Biochemist: The target is a bacterial repeat domain-containing protein from a Verrucomicrobiota bacterium: MWLNWSDSGAISHTVAPTTNKTYTATFKTQYHLTMTHGTGGTVSPMSGWKNGGTAISISAMPASGFSFTNWNGSGTGSYSGSNNPASITMGGPITETATFTHN

The starting binder is an antibody Fv, numbered sequentially along each chain: VH: EVKLEESGGGLVQAGGSMKLSCVASGFTFSVKFMNWVRQSPEKGLEWVAEILSQNQNYATHYAESVKGRFSISRDDSRSTVYLQMNNLRAEDTGIYYCTRYEYEGSKMKYYWGQGTSVTVSS VL: DIVLTQSPASLAVSPGQRATISCRPSESLDGGEFYFLNWFQQKPGQPPKLLIYAASKLESGVPARFTGSGSGTDFSLNIHPMEEDDIAMYFCQQTQYIPYTFGGGTKLEIK

Folding the sequences together gives this model.
């Protein structure tokens, strides 16, 4: 296993050898996706590390009595607008915030 | 009512080309994603391509099996999505559906056309 | 790509009994408070019809005898009581990651 580390949300893994075995190391860049929302609903997926270059669907689900308004995204590959779901591509660290309005 | 109507399928020789169309109505086409999904007895349901709306610069994504051979496009003034299929192979044989989905409030809406049949002969 | 392994490939159930279909993603679909996992029914000569979305939410107009459940890497569709109208192919689908992928399908028959 490669050790991951972050550079603006990127990490890599390193395998620590504990025996005389031969290790084949594989690493991949990950970026952090931060998913947040205002009052009145929930979002998916949850925040976490995602493989770089991955295309991800994000969705907002309003609570009873609320309507989804928009996404406000920042970072390379983010989405801002009213599509639900929306598509993002992990080109770096991304933050996506869903806004809901009371009916 | 949302309607999706595919056309342009038929019989084609391997190595040939074909362009499918899907005319959409009943929603604001210009702001919505559109997808193609195909179905064959051997592979079942297989997502083929998507095209995003103008505010994401009409970005496209493709299944690996069709990259470099298929091209998805759209004409928002005609509410139509297209699938240009080049260098067709027998494995591309199937029924091609135009689809879209979204959440309206807390409910999902998932729409399929009736499909258009593509047969690639060797 | 996320592979959805559906089982069984074929299932025969007596009317009134319970049918259970499994869908196992190759990677966890942990999506926070809901999952991008759908179930479709398909009858011959027709396009697929959405039954269940977000793993467990029932689509409008679908009978309550259809139930979806599960999380992570283990999802199921349950039909109880089984009726003759339920003879069809059933597919799961994930829409969390591109490429979107479908399970291989389950043929459901009357025993």
């Amino acid at each position: 296993m490669w050790l991951n580390w972050s550079d603006s949300g990127a990490i890599s893994h390193t395998v620590a050898p504990t025996t005389n075995k031969t290790y084949t190391a594989t690493f991949k860049t990950q970026y952090h996706l931060t998913m947040t929302h205002g009052t009145g609903g929930t979002v998916s997926p949850m925040s976490g590390w995602k493989n770089g270059g991955t295309a991800i669907s994000i969705s907002a689900m309003p609570a009873s009595g609320f309507s989804f308004t928009n996404w406000n995204g920042s970072g390379t590959g983010s989405y801002s607008g009213s599509n639900n779901p929306a598509s993002i591509t992990m080109g770096g660290p991304i933050t996506e915030t869903a806004t809901f309005t009371h009916n | 009512e949302v309607k999706l109507e595919e056309s342009g399928g038929g019989l084609v020789q391997a190595g040939g080309s074909m362009k499918l169309s899907c005319v959409a109505s009943g929603f604001t086409f210009s702001v919505k994603f559109m997808n193609w999904v195909r179905q064959s007895p051997e592979k079942g349901l297989e997502w083929v391509a998507e095209i995003l709306s103008q505010n994401q610069n009409y970005a496209t994504h493709y299944a690996e099996s069709v990259k470099g051979r298929f091209s998805i496009s759209r004409d928002d003034s005609r509410s139509t999505v297209y699938l240009q299929m080049n260098n067709l192979r027998a494995e591309d044989t199937g029924i091609y559906y135009c689809t879209r989905y979204e959440y309206e409030g807390s409910k999902m809406k998932y729409y399929w056309g009736q499909g258009t049949s593509v047969t690639v002969s060797s | 790509d996320i592979v959805l392994t559906q089982s069984p490939a074929s299932l025969a159930v007596s009317p009134g009994q319970r049918a259970t279909i499994s869908c196992r993603p190759s990677e966890s679909l942990d999506g926070g408070e809901f999952y991008f996992l759908n179930w479709f029914q398909q009858k011959p000569g027709q396009p697929p019809k959405l039954l269940i979305y977000a793993a467990s939410k029932l689509e409008s107009g679908v009978p309550a005898r259809f139930t979806g459940s599960g999380s992570g890497t283990d999802f199921s569709l349950n039909i109880h009581p089984m009726e003759e109208d339920d003879i069809a192919m059933y597919f799961c689908q994930q829409t969390q990651y591109i490429p979107y992928t479908f399970g291989g399908g389950t043929k459901l028959e009357i025993k």

Which site are we discussing?

Structural biologist: A surface of strands and loops within target residues 42–61 and 77–89, rich in serine and threonine. The structures, and every verdict on binding, are computed rather than measured.

Biochemist: I'm worried that tyrosine in place of heavy-chain Asn55 might wreck binding. Should I be?

Structural biologist: Yes, binding is predicted to worsen. This puts an aromatic ring in CDR-H2, but neither the starting design nor the variant docks convincingly, so contacts can't explain it.

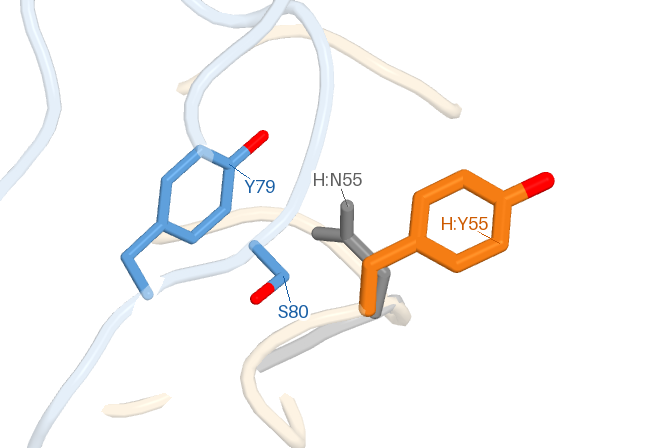
Tyrosine in place of heavy-chain Asn55 near target Tyr79 and Ser80, with the old side chain gray, the new one orange and target residues blue. These views use one predicted model apiece and draw its polar contacts as dashes; the text goes by what most predictions agree on, which may be fewer bonds.

Biochemist: Could alanine in place of both heavy-chain Leu52 and Tyr101 boost affinity?

Structural biologist: No, predicted binding falls. CDR-H2 and CDR-H3 each give up a large side chain, and the binding mode remains uncertain.

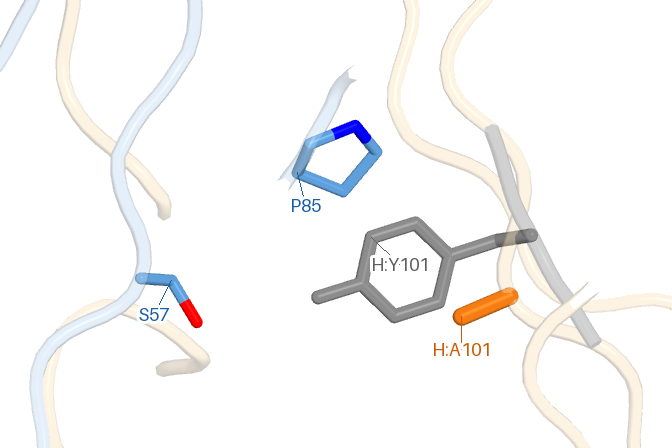
Alanine in place of heavy-chain Tyr101, with target Ser57 and Pro85.

Biochemist: True or false: glycine in place of heavy-chain Asn55, with serine in place of light-chain Gly31, favors binding.

Structural biologist: False; the pair is predicted to disfavor it. CDR-H2 gains backbone freedom and CDR-L1 loses some, but there is no reliable complex to interpret.

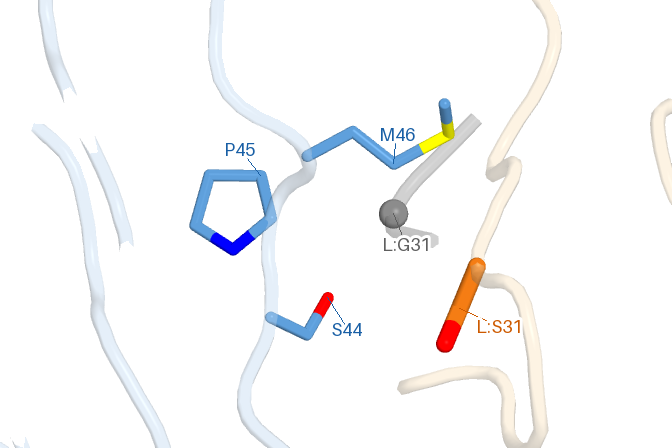
Serine in place of light-chain Gly31, with target Ser44, Pro45 and Met46.

Biochemist: Should I worry about arginine in place of heavy-chain Ser53?

Structural biologist: Yes, modelled binding weakens. With this long, positive side chain in CDR-H2, the antibody still has no clear placement.

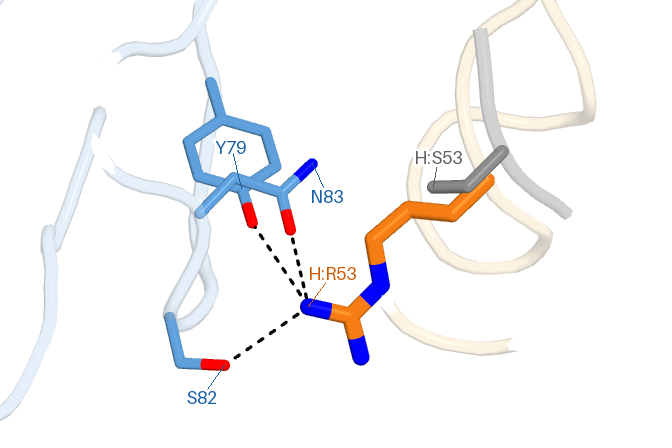
Arginine in place of heavy-chain Ser53, with target Tyr79, Ser82 and Asn83.

Biochemist: Could leucine in place of heavy-chain Gln56, plus phenylalanine in place of heavy-chain Tyr101, strengthen binding?

Structural biologist: No, it is expected to weaken. Both mutations remove polar groups, and docking stays unresolved. The starting sequence remains our working design.

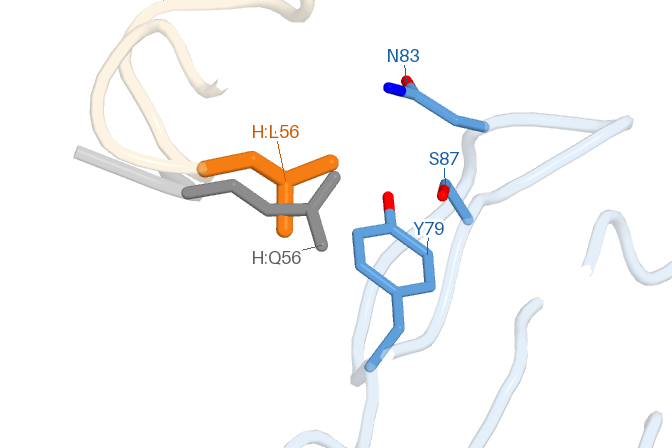
Leucine in place of heavy-chain Gln56, with target Tyr79, Asn83 and Ser87.

Biochemist: True or false: lysine in place of heavy-chain Phe33 favors binding.

Structural biologist: True, and the predicted gain is large. A well-defined complex appears, with this CDR-H1 lysine hydrogen-bonding to target Ser87. A flexible amine plausibly suits that hydroxyl-bearing spot better than a bulky nonpolar ring. This becomes the working design.

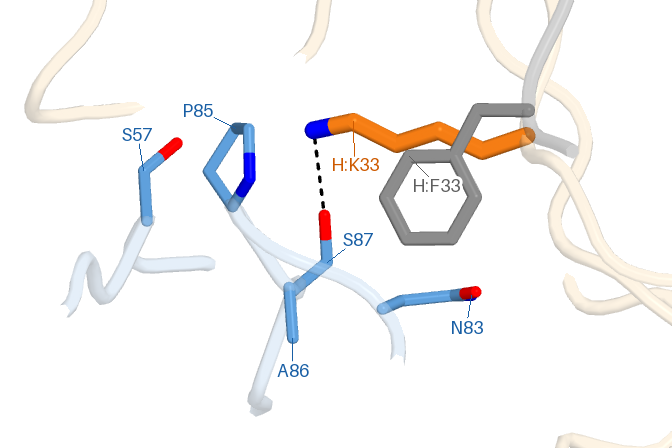
Lysine in place of heavy-chain Phe33, with target Ser57, Asn83, Pro85, Ala86 and Ser87.

Biochemist: Might valine in place of heavy-chain Glu102, with serine in place of light-chain Gln96, wreck binding?

Structural biologist: Yes, predicted binding drops sharply. In the working design, Glu102 in CDR-H3 only grazes target Asn84 and Pro85, while Gln96 in CDR-L3 pairs its backbone with that of target Ser57. The variant has no dependable docking, and I can't separate the two mutations' effects.

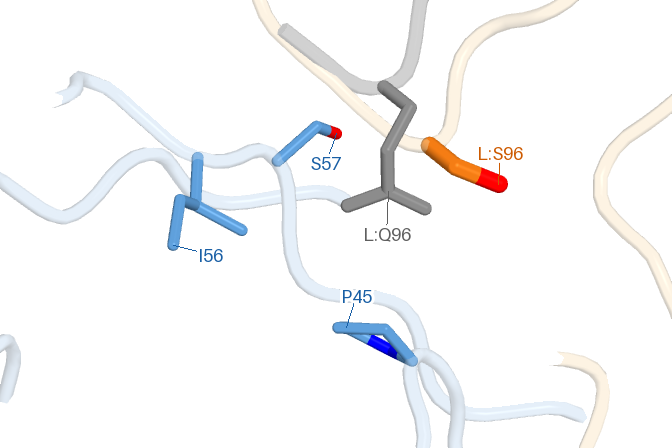
Serine in place of light-chain Gln96, with target Pro45, Ile56 and Ser57.

Biochemist: Could tyrosine in place of light-chain Phe36 raise affinity?

Structural biologist: No, computed binding is far weaker. This CDR-L1 phenylalanine rests against target Ser44, Pro45, Ser57, Ile58 and Ser59. With just a hydroxyl added, the complex is no longer well defined. I infer that the ring fits too closely to accept an extra polar group without rearranging.

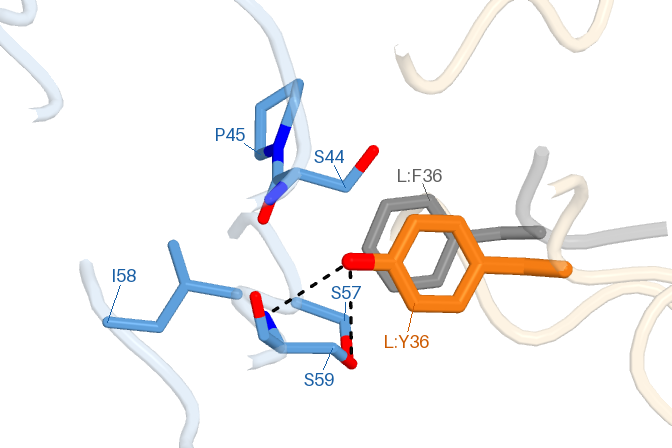
Tyrosine in place of light-chain Phe36, with target Ser44, Pro45, Ser57, Ile58 and Ser59.

Biochemist: True or false: arginine in place of heavy-chain Tyr103 favors binding.

Structural biologist: False; the prediction is weaker binding. The CDR-H3 tyrosine lies against target Ser59, Met61, Asn84 and Pro85. Arginine keeps the backbone bond to Asn84, still touches Met61, and adds hydrogen bonds to Ser59 and the Ala60 backbone. It leaves Pro85, however, which heavy-chain Met108 picks up, and light-chain Lys57 loses target Met61. Perhaps the new bonds don't repay the loss of a ring against proline.

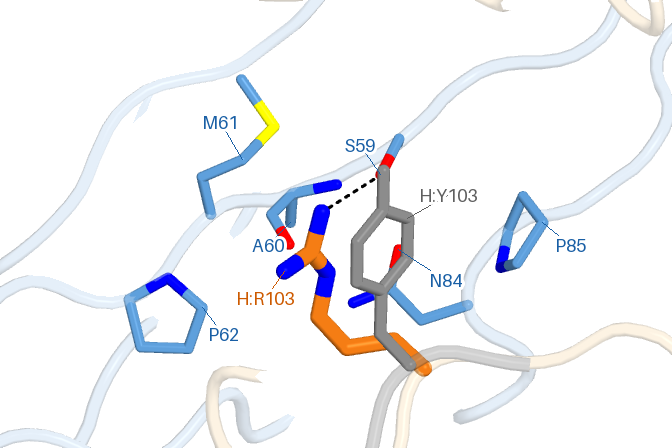
Arginine in place of heavy-chain Tyr103, with target Ser59, Ala60, Met61, Asn84 and Pro85.

Biochemist: I'm worried about glutamine in place of light-chain Phe34, together with methionine in place of light-chain Gln96. Should I be?

Structural biologist: No, the pair is predicted to enhance binding. Phe34 in CDR-L1 leans on target Val43, Ser44, Ser59 and Met61. Glutamine trades that packing for a hydrogen bond to Ser59, keeping the backbone bond to Ser44. Met96 preserves the backbone pairing with target Ser57 and adds contact with Pro45. An amide suits serine and a nonpolar chain suits proline, so either could help. Both enter the working design.

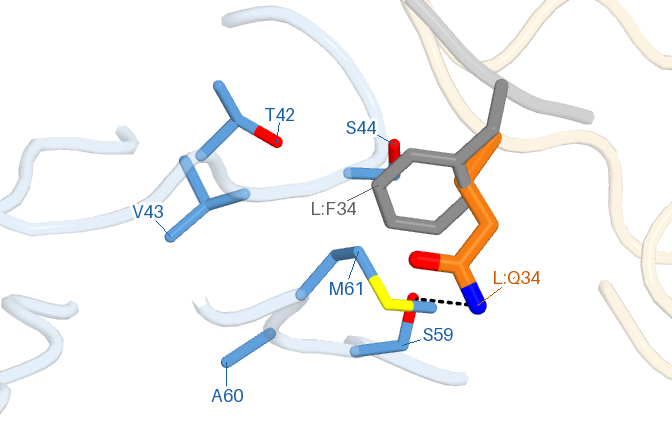
Glutamine in place of light-chain Phe34, with target Val43, Ser44, Ser59 and Met61.

Biochemist: Could asparagine in place of light-chain Glu33 boost binding?

Structural biologist: No, predicted binding declines. Both residues touch target Thr42 from CDR-L1, and asparagine adds hydrogen bonds to the Val43 backbone and, through its own backbone, to Ser44. Heavy-chain Glu50 also gains a bond to target Ser87, and light-chain Gly31 one to the target Met46 backbone. But light-chain Phe36 slips off target Ser57 and Ser59, which may outweigh those gains.

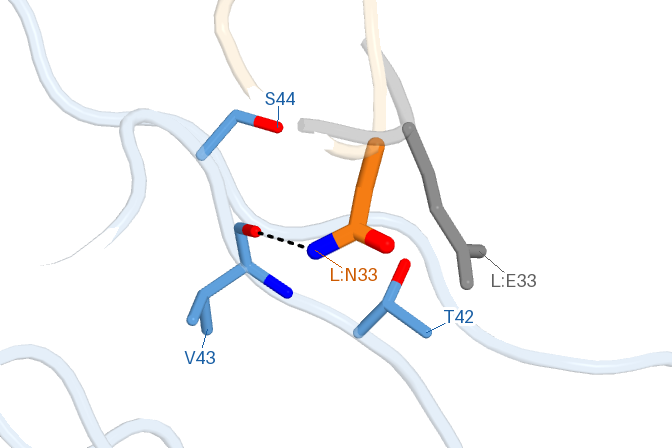
Asparagine in place of light-chain Glu33, with target Thr42, Val43 and Ser44.

Biochemist: True or false: asparagine in place of light-chain Glu33, combined with tyrosine in place of light-chain Phe36, favors binding.

Structural biologist: False; computed binding is much worse than the working design's. Tyr36 hydrogen-bonds to the backbone of target Ser44 and Ser57 but gives up packing against Pro45, Ile58 and Ser59. Asn33 now just brushes target Thr42. Light-chain Gly31 gains its bond to target Met46, while light-chain Gln34 loses its bond to Ser44. The hydroxyl seems to find partners at the expense of the loop's fit.

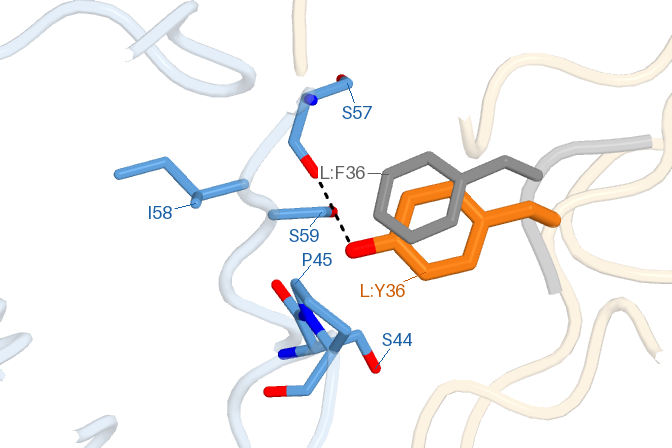
Tyrosine in place of light-chain Phe36, with target Ser44, Pro45, Ser57, Ile58 and Ser59.

Biochemist: Should I fear for binding with asparagine in place of light-chain Glu33 and tyrosine in place of light-chain Met96?

Structural biologist: No, it is predicted to improve greatly. Asn33 again bonds to target Val43 and Ser44. Tyr96 keeps methionine's contacts with target Pro45 and Ser57, extends onto Ile56 and hydrogen-bonds to Lys50. Light-chain Tyr97 loses its own bond to that lysine, and light-chain Phe36 leaves Pro45. Meanwhile light-chain Ile98 gains target Ile56, and heavy-chain Glu50 bonds to target Ser87.

Since Asn33 alone fares worse, tyrosine makes the difference in this pairing, probably by covering a nonpolar patch while its hydroxyl reaches the lysine. Whether it needs Asn33 is untested. Both join the working design.

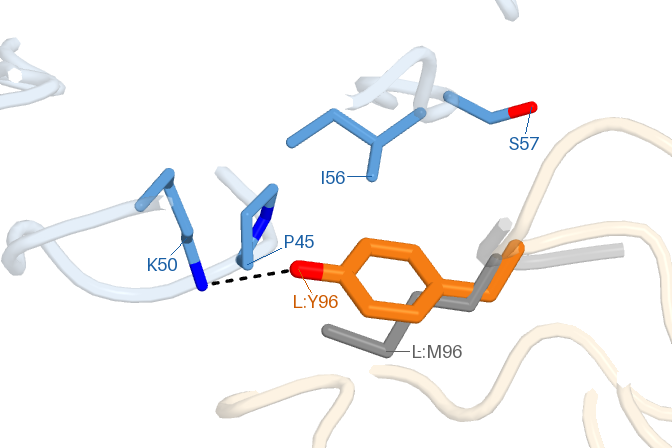
Tyrosine in place of light-chain Met96, with target Pro45, Lys50, Ile56 and Ser57.

Biochemist: Could phenylalanine in place of heavy-chain Tyr103, with tyrosine in place of light-chain Phe36, improve affinity?

Structural biologist: No, modelled binding falls steeply. Phe103 retains the contacts with target Asn84 and Pro85 and adds Met61. Tyr36 again bonds to the target backbone at Ser44 and Ser57, gaining Pro45 but leaving Ile58 and Ser59. Light-chain Asn33 loses its bonds to target Val43 and Ser44, and heavy-chain Glu50 its bond to Ser87. Given its earlier showing, I suspect Tyr36, though Phe103 isn't tested alone.

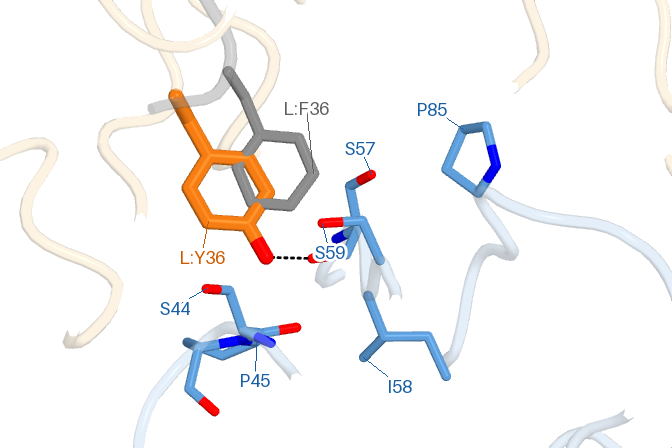
Tyrosine in place of light-chain Phe36, with target Ser44, Pro45, Ser57, Ile58, Ser59 and Pro85.

Biochemist: True or false: glycine in place of heavy-chain Lys32, with methionine in place of heavy-chain Tyr101, favors binding.

Structural biologist: False; the prediction is strongly against it. Lys32 in CDR-H1 hardly reaches target Asn83, whereas Tyr101 rests on target Pro85. The variant has no trustworthy placement. Losing that ring or loosening CDR-H1 could be responsible.

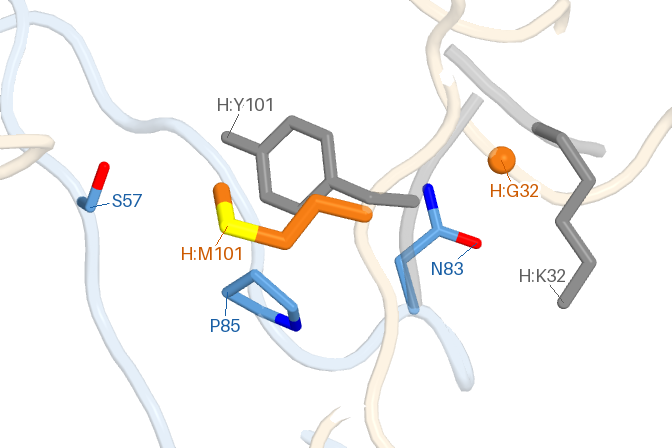
Methionine in place of heavy-chain Tyr101 and glycine in place of heavy-chain Lys32, with target Ser57, Asn83 and Pro85.

Biochemist: Might leucine in place of light-chain Ile98 damage binding?

Structural biologist: Yes, predicted binding suffers badly. This CDR-L3 isoleucine sits against target Ala55 and Ile56. Leucine keeps the packing and backbone bond with Ala55 but loses Ile56. Heavy-chain His61, in the framework, also leaves target Ala55, and heavy-chain Glu50 loses Ser87. Moving the side chain's branch apparently disturbs the fit across both chains.

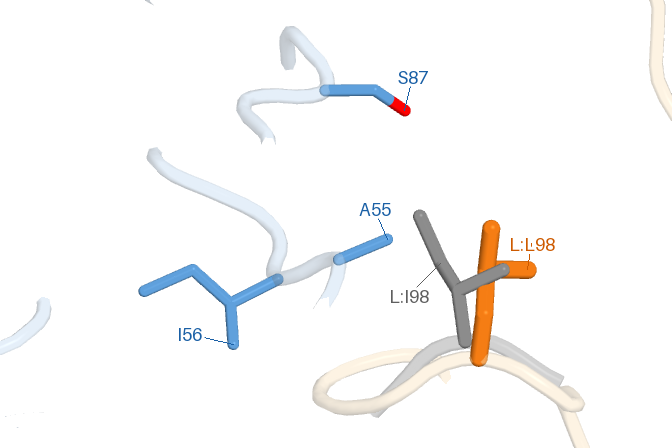
Leucine in place of light-chain Ile98, with target Ala55, Ile56 and Ser87.

Biochemist: Which design comes out best overall?

Structural biologist: The one with heavy-chain Lys33 and light-chain Asn33, Gln34 and Tyr96. It has a confidently modelled interface and far better predicted binding than the start: VH: EVKLEESGGGLVQAGGSMKLSCVASGFTFSVKKMNWVRQSPEKGLEWVAEILSQNQNYATHYAESVKGRFSISRDDSRSTVYLQMNNLRAEDTGIYYCTRYEYEGSKMKYYWGQGTSVTVSS VL: DIVLTQSPASLAVSPGQRATISCRPSESLDGGNQYFLNWFQQKPGQPPKLLIYAASKLESGVPARFTGSGSGTDFSLNIHPMEEDDIAMYFCQQTYYIPYTFGGGTKLEIK

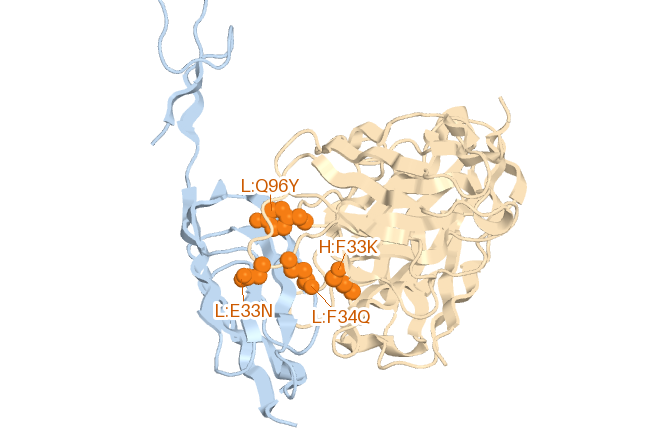
The whole final complex, with the target pale blue, the binder pale orange and side chains that differ from the start as orange spheres.

Biochemist: So what does this target want from a binder?

Structural biologist: The predictions favor backbone pairing supported by closely fitting side chains. Light-chain residues 96 and 98 pair with target Ala55 and Ser57, preferably with tyrosine at 96 to span Pro45, Ile56 and Lys50, and isoleucine at 98 against Ile56. Light-chain 36 favors phenylalanine across target Ser44 and residues 57–59. Amides at light-chain 33 and 34 meet target Val43, Ser44 and Ser59, though each succeeds only alongside a mutation at 96.

On the heavy chain, the predictions favor keeping Tyr101 and Tyr103 against target Pro85, and lysine over phenylalanine at 33. That lysine's bond to target Ser87 is not evident in the final model, where heavy-chain Glu50 and Gln56 and light-chain Tyr100 bond to that residue.

They argue against tyrosine at light-chain 36, leucine at light-chain 98 and arginine at heavy-chain 103, and more broadly against adding hydrogen bonds where they displace good packing.